The target is a DUF6916 domain-containing protein from Gammaproteobacteria.

Target sequence: MSFDQFTKEVLEPFTGKSICVCDKESGATLSELQIEKVTETESGEFDSLSVILKGNPEVQLPQNTYTFKSEAFDEVELFMVPNSVDSYQIIVSRKKS

Starting minibinder: FSFVLMFAKEALDMVDELRREARKVKDKRARRELLAKLDEDERILKEIRDGYTPEMSEEEVMMSINMIMTLPANHDVVRERIRALQ

Modelled complex:
Amino acid sequence: MSFDQFTKEVLEPFTGKSICVCDKESGATLSELQIEKVTETESGEFDSLSVILKGNPEVQLPQNTYTFKSEAFDEVELFMVPNSVDSYQIIVSRKKS
Amino acid sequence: FSFVLMFAKEALDMVDELRREARKVKDKRARRELLAKLDEDERILKEIRDGYTPEMSEEEVMMSINMIMTLPANHDVVRERIRALQ
């Protein structure tokens, strides 16, 4: 599945809920992260979705591309960066139209 | 028509700026960690820039954009960390 369901409308109702972060190659579950904040901003020709995810500081995930699974959306591969020991960010940008 | 190349260039310029600022950090361990992070980000961005072709699928382009937009958002966090260490 592409990025189609990874949207503010789909994700915002699930704020406070967890999503599964899985290894892209093996499919193994690595962690569960809580959706903490979903925002959308406009920049020039693009709308940018920002998702902040809260994790467990004892189970830190490095910057990487992961497979994300949830009841809210079909699974999707996304690049995610750690902002702290327990906070992560994903940006998905789409051209306006 | 190369939003990927344009965004990668802008992100690489930000990395260069941040590297210059990070080199001024006096805390040796923090400086080393910041520079290593920026070096990794530069490697990722150059791979996207150098791997871009017009033949890439829409999904491959979206994945590249996902990476090159997420790194600059994280770079705002990096900038604040550098300022806190000044």

All structures and binding effects described here come from computational prediction, and none has been measured.

Q: What happens if the binder takes two aromatic side chains on helix 3, M62F and T70W?

A: The predicted effect is strongly negative. Binder M62 rests against target F3, while binder T70 touches target F79 and V81 and hydrogen-bonds to the I91 backbone. The variant has no reliable binding pose, possibly because tryptophan cannot fit where threonine does. The starting design remains the incumbent, the design each variant is built on until one ranks better.

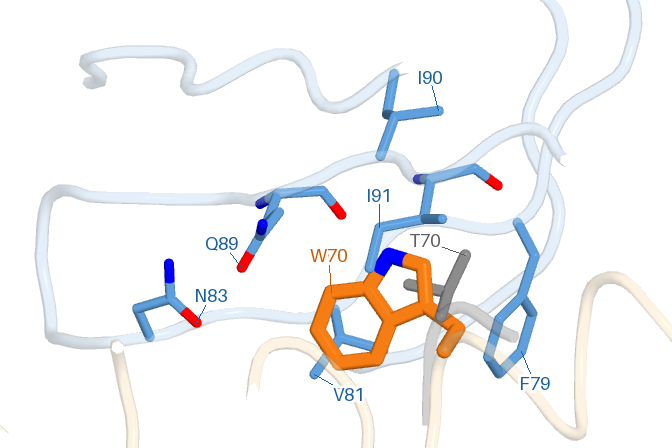
T70W near target F79, V81 and I91, with the old side chain gray, the new one orange and target residues blue. Only one of the repeated predictions is pictured each time, with dashes for its possible hydrogen bonds; a bond that most other predictions lack is treated as absent in the text.

Q: How does removing negative charge from helix 2, with E40N and D41S, work out?

A: The variant ranks worse. Binder position 40 only grazes target Q63 either way, but D41 hydrogen-bonds to it, and the shorter S41 has no lasting contact. Binder K37 also loses its bond to Q63, binder I44 leaves target F79, and binder F3 leaves target E45.

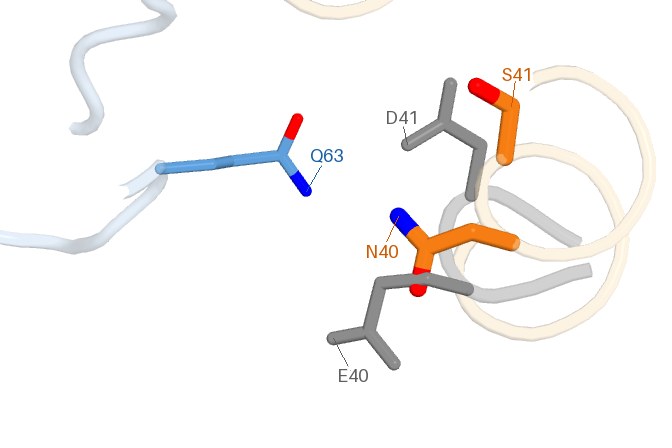
E40N and D41S beside target Q63.

Q: What about F7L on helix 1 with N74D on helix 3?

A: Predicted affinity decreases sharply. Binder F7 lies against target F46, a contact leucine does not sustain. Binder D74 still touches target V81 but loses the asparagine's hydrogen bonds to N83 and the P82 backbone. Aspartate lacks the amide hydrogens that a backbone carbonyl accepts, which may explain part of the loss.

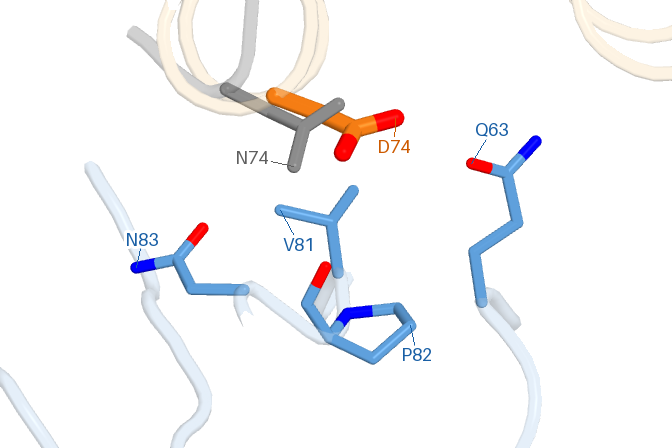
N74D near target V81, P82 and N83.

Q: Do F3Y on helix 1 and N66V on helix 3 help or hurt?

A: They are expected to hurt badly, and no dependable complex emerges. In the incumbent, binder F3 meets target E45 and F46, and binder N66 hydrogen-bonds to the backbone of target F79 and I91. A valine side chain cannot make those bonds, though the tyrosine may share the blame.

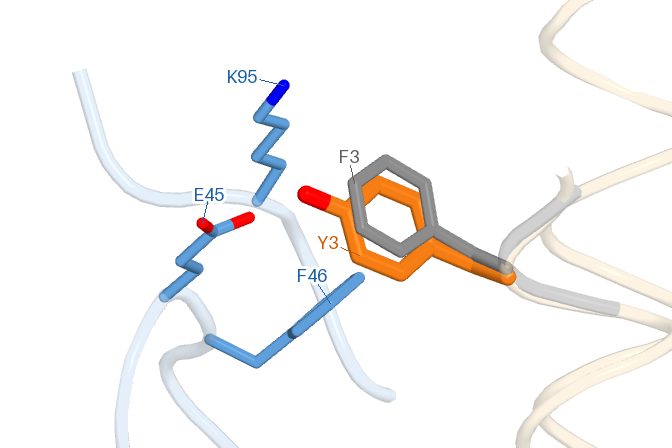
F3Y, overlaid on the incumbent's pose, near target E45, F46 and K95.

Q: Suppose we make K37R on helix 2 and L71M on helix 3?

A: The calculation strongly disfavors the pair. Binder position 37 trades its hydrogen bond with target Q63 for one with the P82 backbone. Binder M71 touches target F79 as leucine does, but binder I44 loses that ring. These modest changes do not readily explain so large a drop.

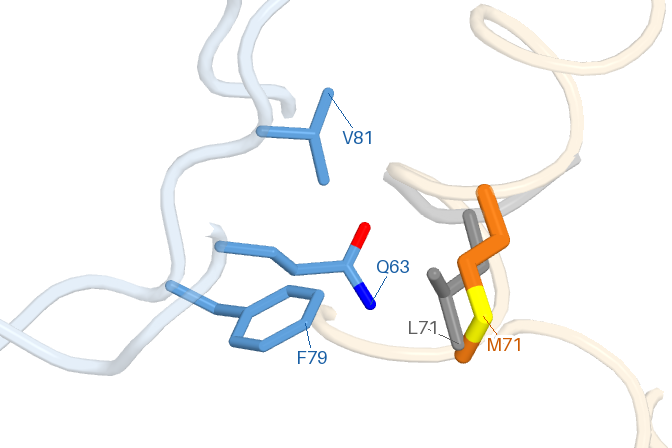
L71M near target Q63, F79 and V81.

Q: Where do the shorter side chains of F3V and K37H leave the design?

A: It ranks worse. Binder V3 keeps target F46 but gives up E45, and binder H37 no longer bonds to target Q63, perhaps for lack of reach. Binder I44 again leaves target F79, and binder N74 loses its hydrogen bond to target N83.

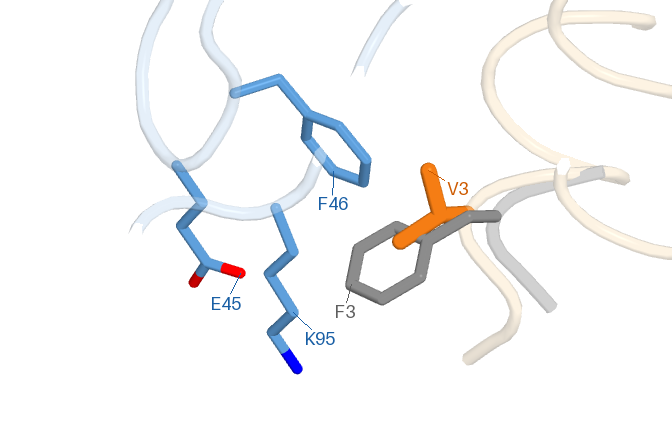
F3V near target E45, F46 and K95.

Q: And F3D together with E59Y on helix 3?

A: The predicted effect is large and negative. Binder D3 retains target F46 and forms a salt bridge with K95. Where binder E59 only brushes target M1, tyrosine lies against target M1 and F3 and hydrogen-bonds to E77. Binder I44 loses target F79. One reading is that placing a charge beside the F46 ring costs more than the new contacts repay.

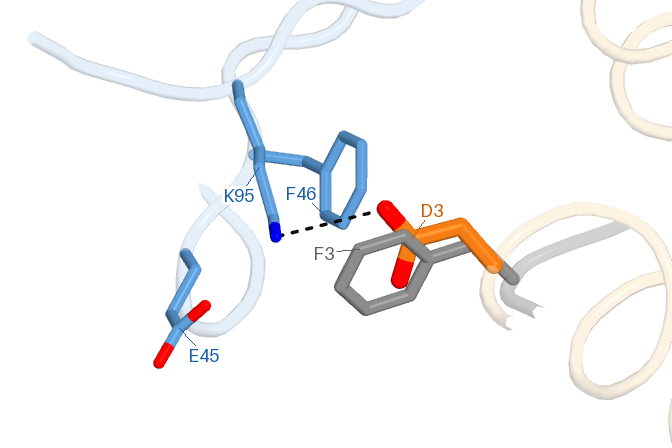
F3D beside target E45, F46 and K95.

Q: What do the leucines of I44L on helix 2 and N74L on helix 3 do?

A: Predicted affinity decreases greatly. Binder L44 keeps target F79 and binder L74 keeps target V81, but the hydrogen bonds to P82 and N83 disappear. Binder N66 shifts from target F79 to the S93 backbone, and binder M62 leaves target F3. As with N74D, touching V81 seems insufficient without the amide.

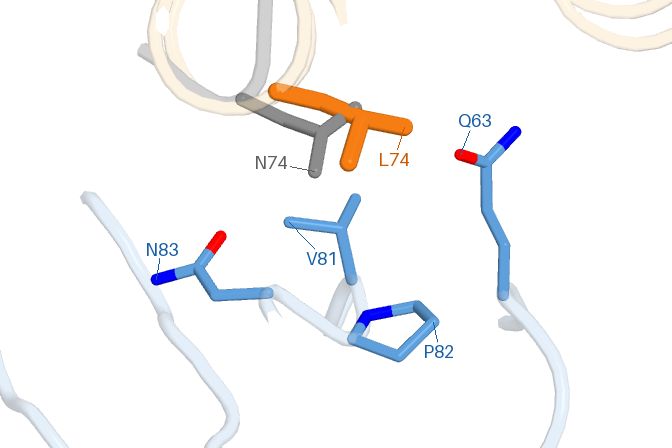
N74L near target V81, P82 and N83.

Q: How are E59R and N66F, both on helix 3, received?

A: They are heavily disfavored by the calculation, which cannot place the binder with confidence. Binder E59 has only a faint contact with target M1 to lose. N66F is the likelier cause, since it puts a bulky ring where an amide bonds to the target backbone.

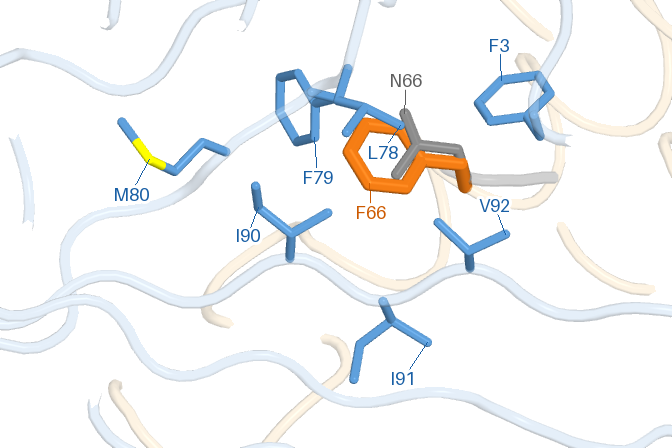
N66F, overlaid on the incumbent's pose, among target F79, I91 and V92.

Q: What follows from K37Q with T70K?

A: The variant ranks far worse and has no trustworthy pose. The edits replace binder residues that hydrogen-bond to target Q63 and the I91 backbone. A long, charged lysine plausibly suits the nonpolar surface of target F79 and V81 poorly.

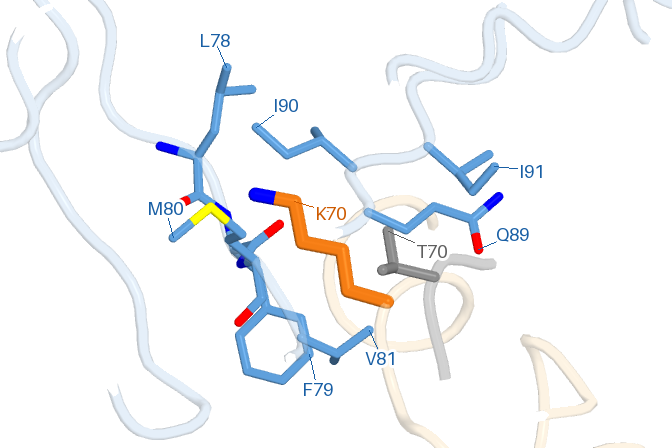
T70K, overlaid on the incumbent's pose, near target F79, V81 and I91.

Q: What if T70Y and N74K change neighboring turns of helix 3?

A: This is expected to hurt severely. No reliable arrangement is found, so the new contacts are unknown. Both original binder residues touch target V81 while bonding to the target backbone, a close approach that larger side chains probably obstruct.

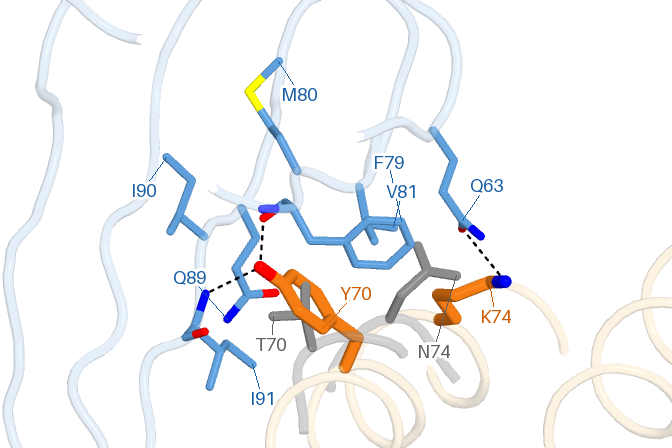
T70Y and N74K near target F79, V81 and I91.

Q: How do the adjacent edits N66I and M67L fare?

A: They rank much worse, and the binder's placement becomes uncertain. In the incumbent both binder residues touch target F79. Leucine preserves methionine's nonpolar character, whereas isoleucine removes the backbone-binding amide, so suspicion falls mainly on N66I.

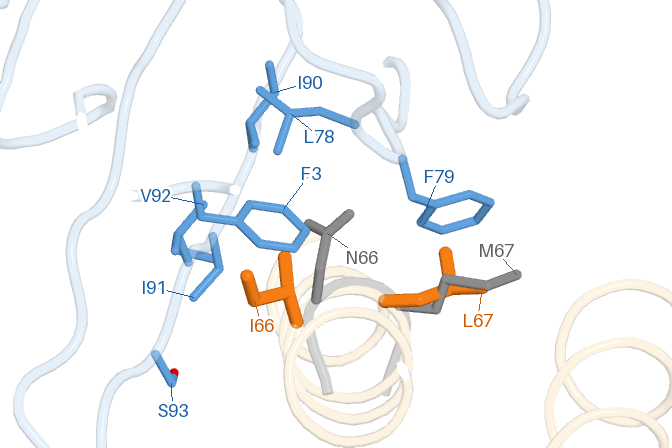
N66I and M67L, overlaid on the incumbent's pose, near target F79 and I91.

Q: What does I44L do when paired with A73S on helix 3?

A: Predicted affinity decreases steeply. Binder L44 still meets target F79, but the more polar S73 loses alanine's contact with target I91. Binder D41 lets go of target Q63, binder M62 leaves target F3, and binder N66 moves a backbone bond from target F79 to S93. The last two changes occur in both I44L variants, hinting that side-chain branching here affects how helix 3 sits.

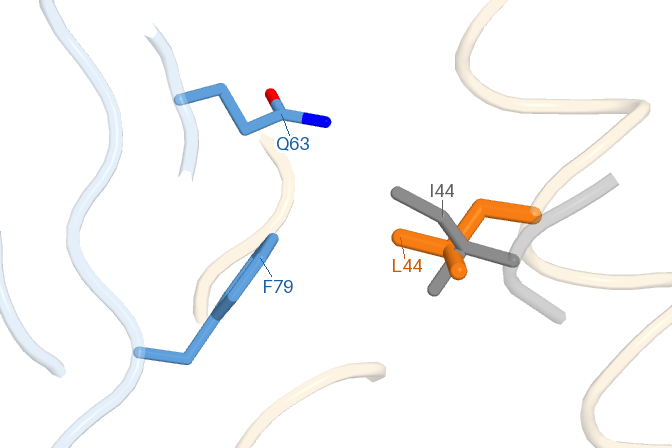
I44L near target Q63 and F79.

Q: What comes of enlarging two side chains with D41E and L71F?

A: The predicted effect is very negative, with no convincing pose. Binder D41 bonds to target Q63 and binder L71 leans on target F79. Each edit preserves its chemical class, so added size may be the trouble at either site.

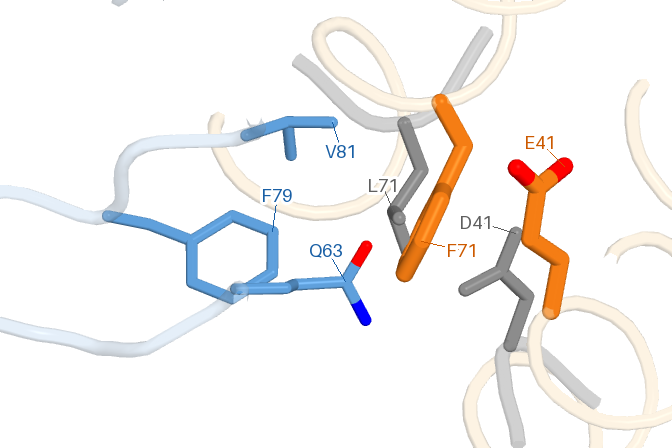
L71F and D41E near target Q63, F79 and V81.

Q: How does E59Y do alongside M63A, a turn further along helix 3?

A: This variant ranks better and becomes the incumbent. Binder Y59 rests against target F3, where glutamate only skims target M1. Binder A63 scarcely reaches target F3, giving up methionine's contacts with it and E77. Alanine may leave room for the tyrosine ring, but neither edit is tested alone. Both are carried forward.

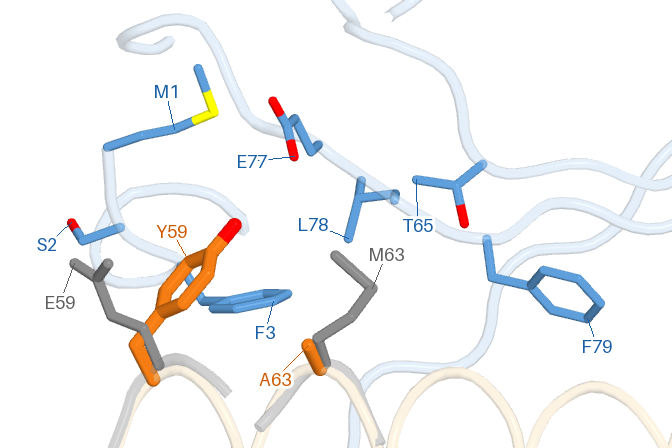
E59Y and M63A near target M1, F3 and E77.

Q: From this incumbent, what do I65T and M69L on helix 3 bring?

A: They are expected to hurt considerably. Binder I65 touches target F46, whereas threonine merely brushes S93. Binder L69 keeps target I91, but binder T70 and A73 lose their packing against it, and binder I44 leaves target F79. Thinner nonpolar coverage is a plausible cause.

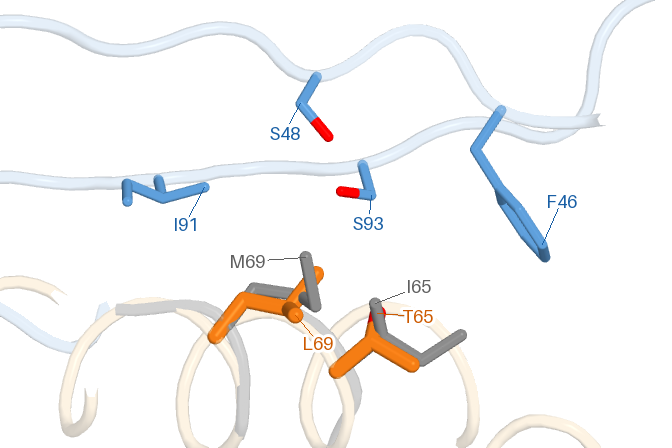
M69L and I65T near target F46, I91 and S93.

Q: What about D41M with Y59W?

A: The calculation strongly disfavors them and yields no dependable pose. Methionine cannot reproduce binder D41's hydrogen bond to target Q63, and tryptophan needs more room than binder Y59 beside target F3. Either could be responsible.

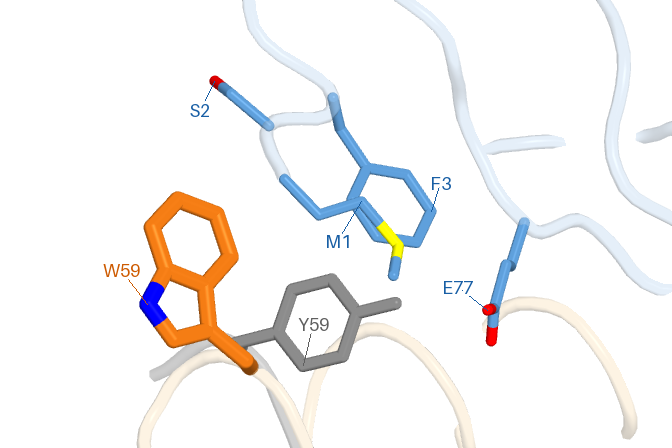
Y59W near target M1, F3 and E77.

Q: What results from replacing two methionines with M67L and M69F?

A: The variant ranks far worse. Binder L67 keeps target F79, and binder F69 extends beyond target I91 to F46 and S93. Meanwhile binder N66 leaves target F79 for V92 and the S93 backbone, and binder I44 also loses F79. The added contacts seem to come at the price of displacing the helix.

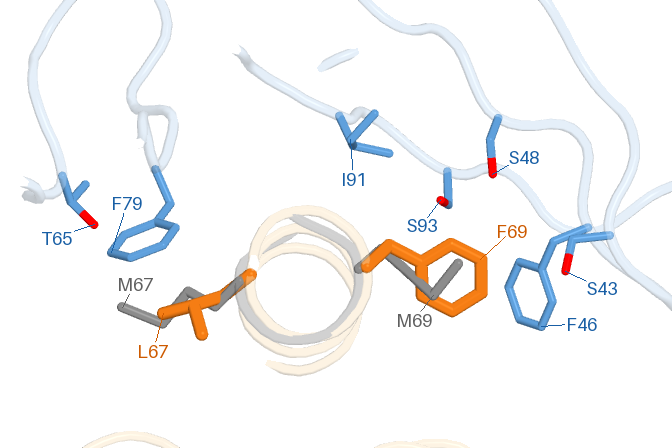
M69F and M67L near target F46, F79, I91 and S93.

Q: And M69Q with P72A, also on helix 3?

A: Predicted affinity increases, and both edits join the incumbent. Binder Q69 touches target I91 as methionine does, and binder position 72 has no lasting contact before or after. Binder T70 gains target M80, while binder I44 loses target F79. Removing proline may regularize the helix, and glutamine keeps an unbranched shape near the backbone, but their contributions cannot be separated.

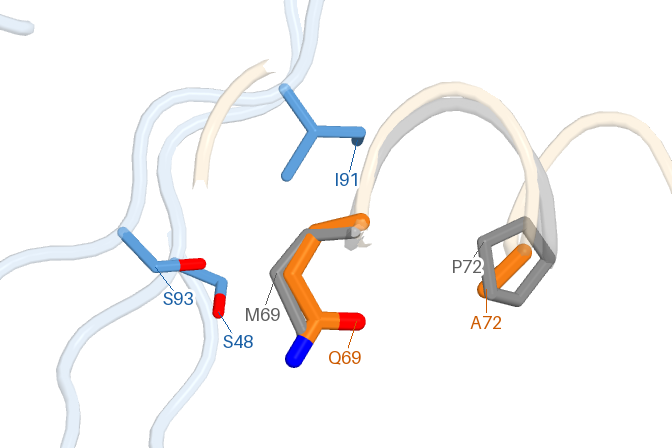
M69Q and P72A near target S48, I91 and S93.

The best design overall carries E59Y, M63A, M69Q and P72A. It ranks far better than the start, and its interface is predicted with confidence.

Final sequence: FSFVLMFAKEALDMVDELRREARKVKDKRARRELLAKLDEDERILKEIRDGYTPEMSEYEVMASINMIQTLAANHDVVRERIRALQ

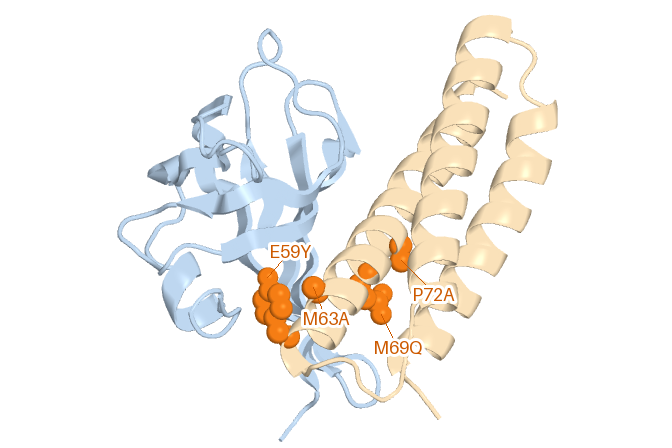
The final complex, with the target pale blue, the binder pale orange and side chains that differ from the start as orange spheres.

The predictions favor a helix laid against the target's strands around F79, V81 and I91, held by compact polar side chains that reach the backbone. Binder N66 bonds to target F79 and I91, binder T70 to I91, and binder N74 to P82 as well as to N83. Every variant replacing one of them ranks far worse, although edits always come in pairs, so lessons about single positions are inferences.

Around that center, the calculation favors nonpolar cover: binder M67 and L71 on target F79, binder A73 on target I91, and binder F3, F7 and I65 on target F46. Binder K37 and D41 supply hydrogen bonds to target Q63. The favored changes are binder Y59 with a small A63 beside target F3, and a flexible binder Q69 against target I91 with alanine replacing proline at 72.

The predictions argue against bulk or lost hydrogen bonding at binder positions 66, 70 and 74, against giving up the bonds to target Q63, and against edits that draw binder N66 away from target F79, even when they add contacts elsewhere.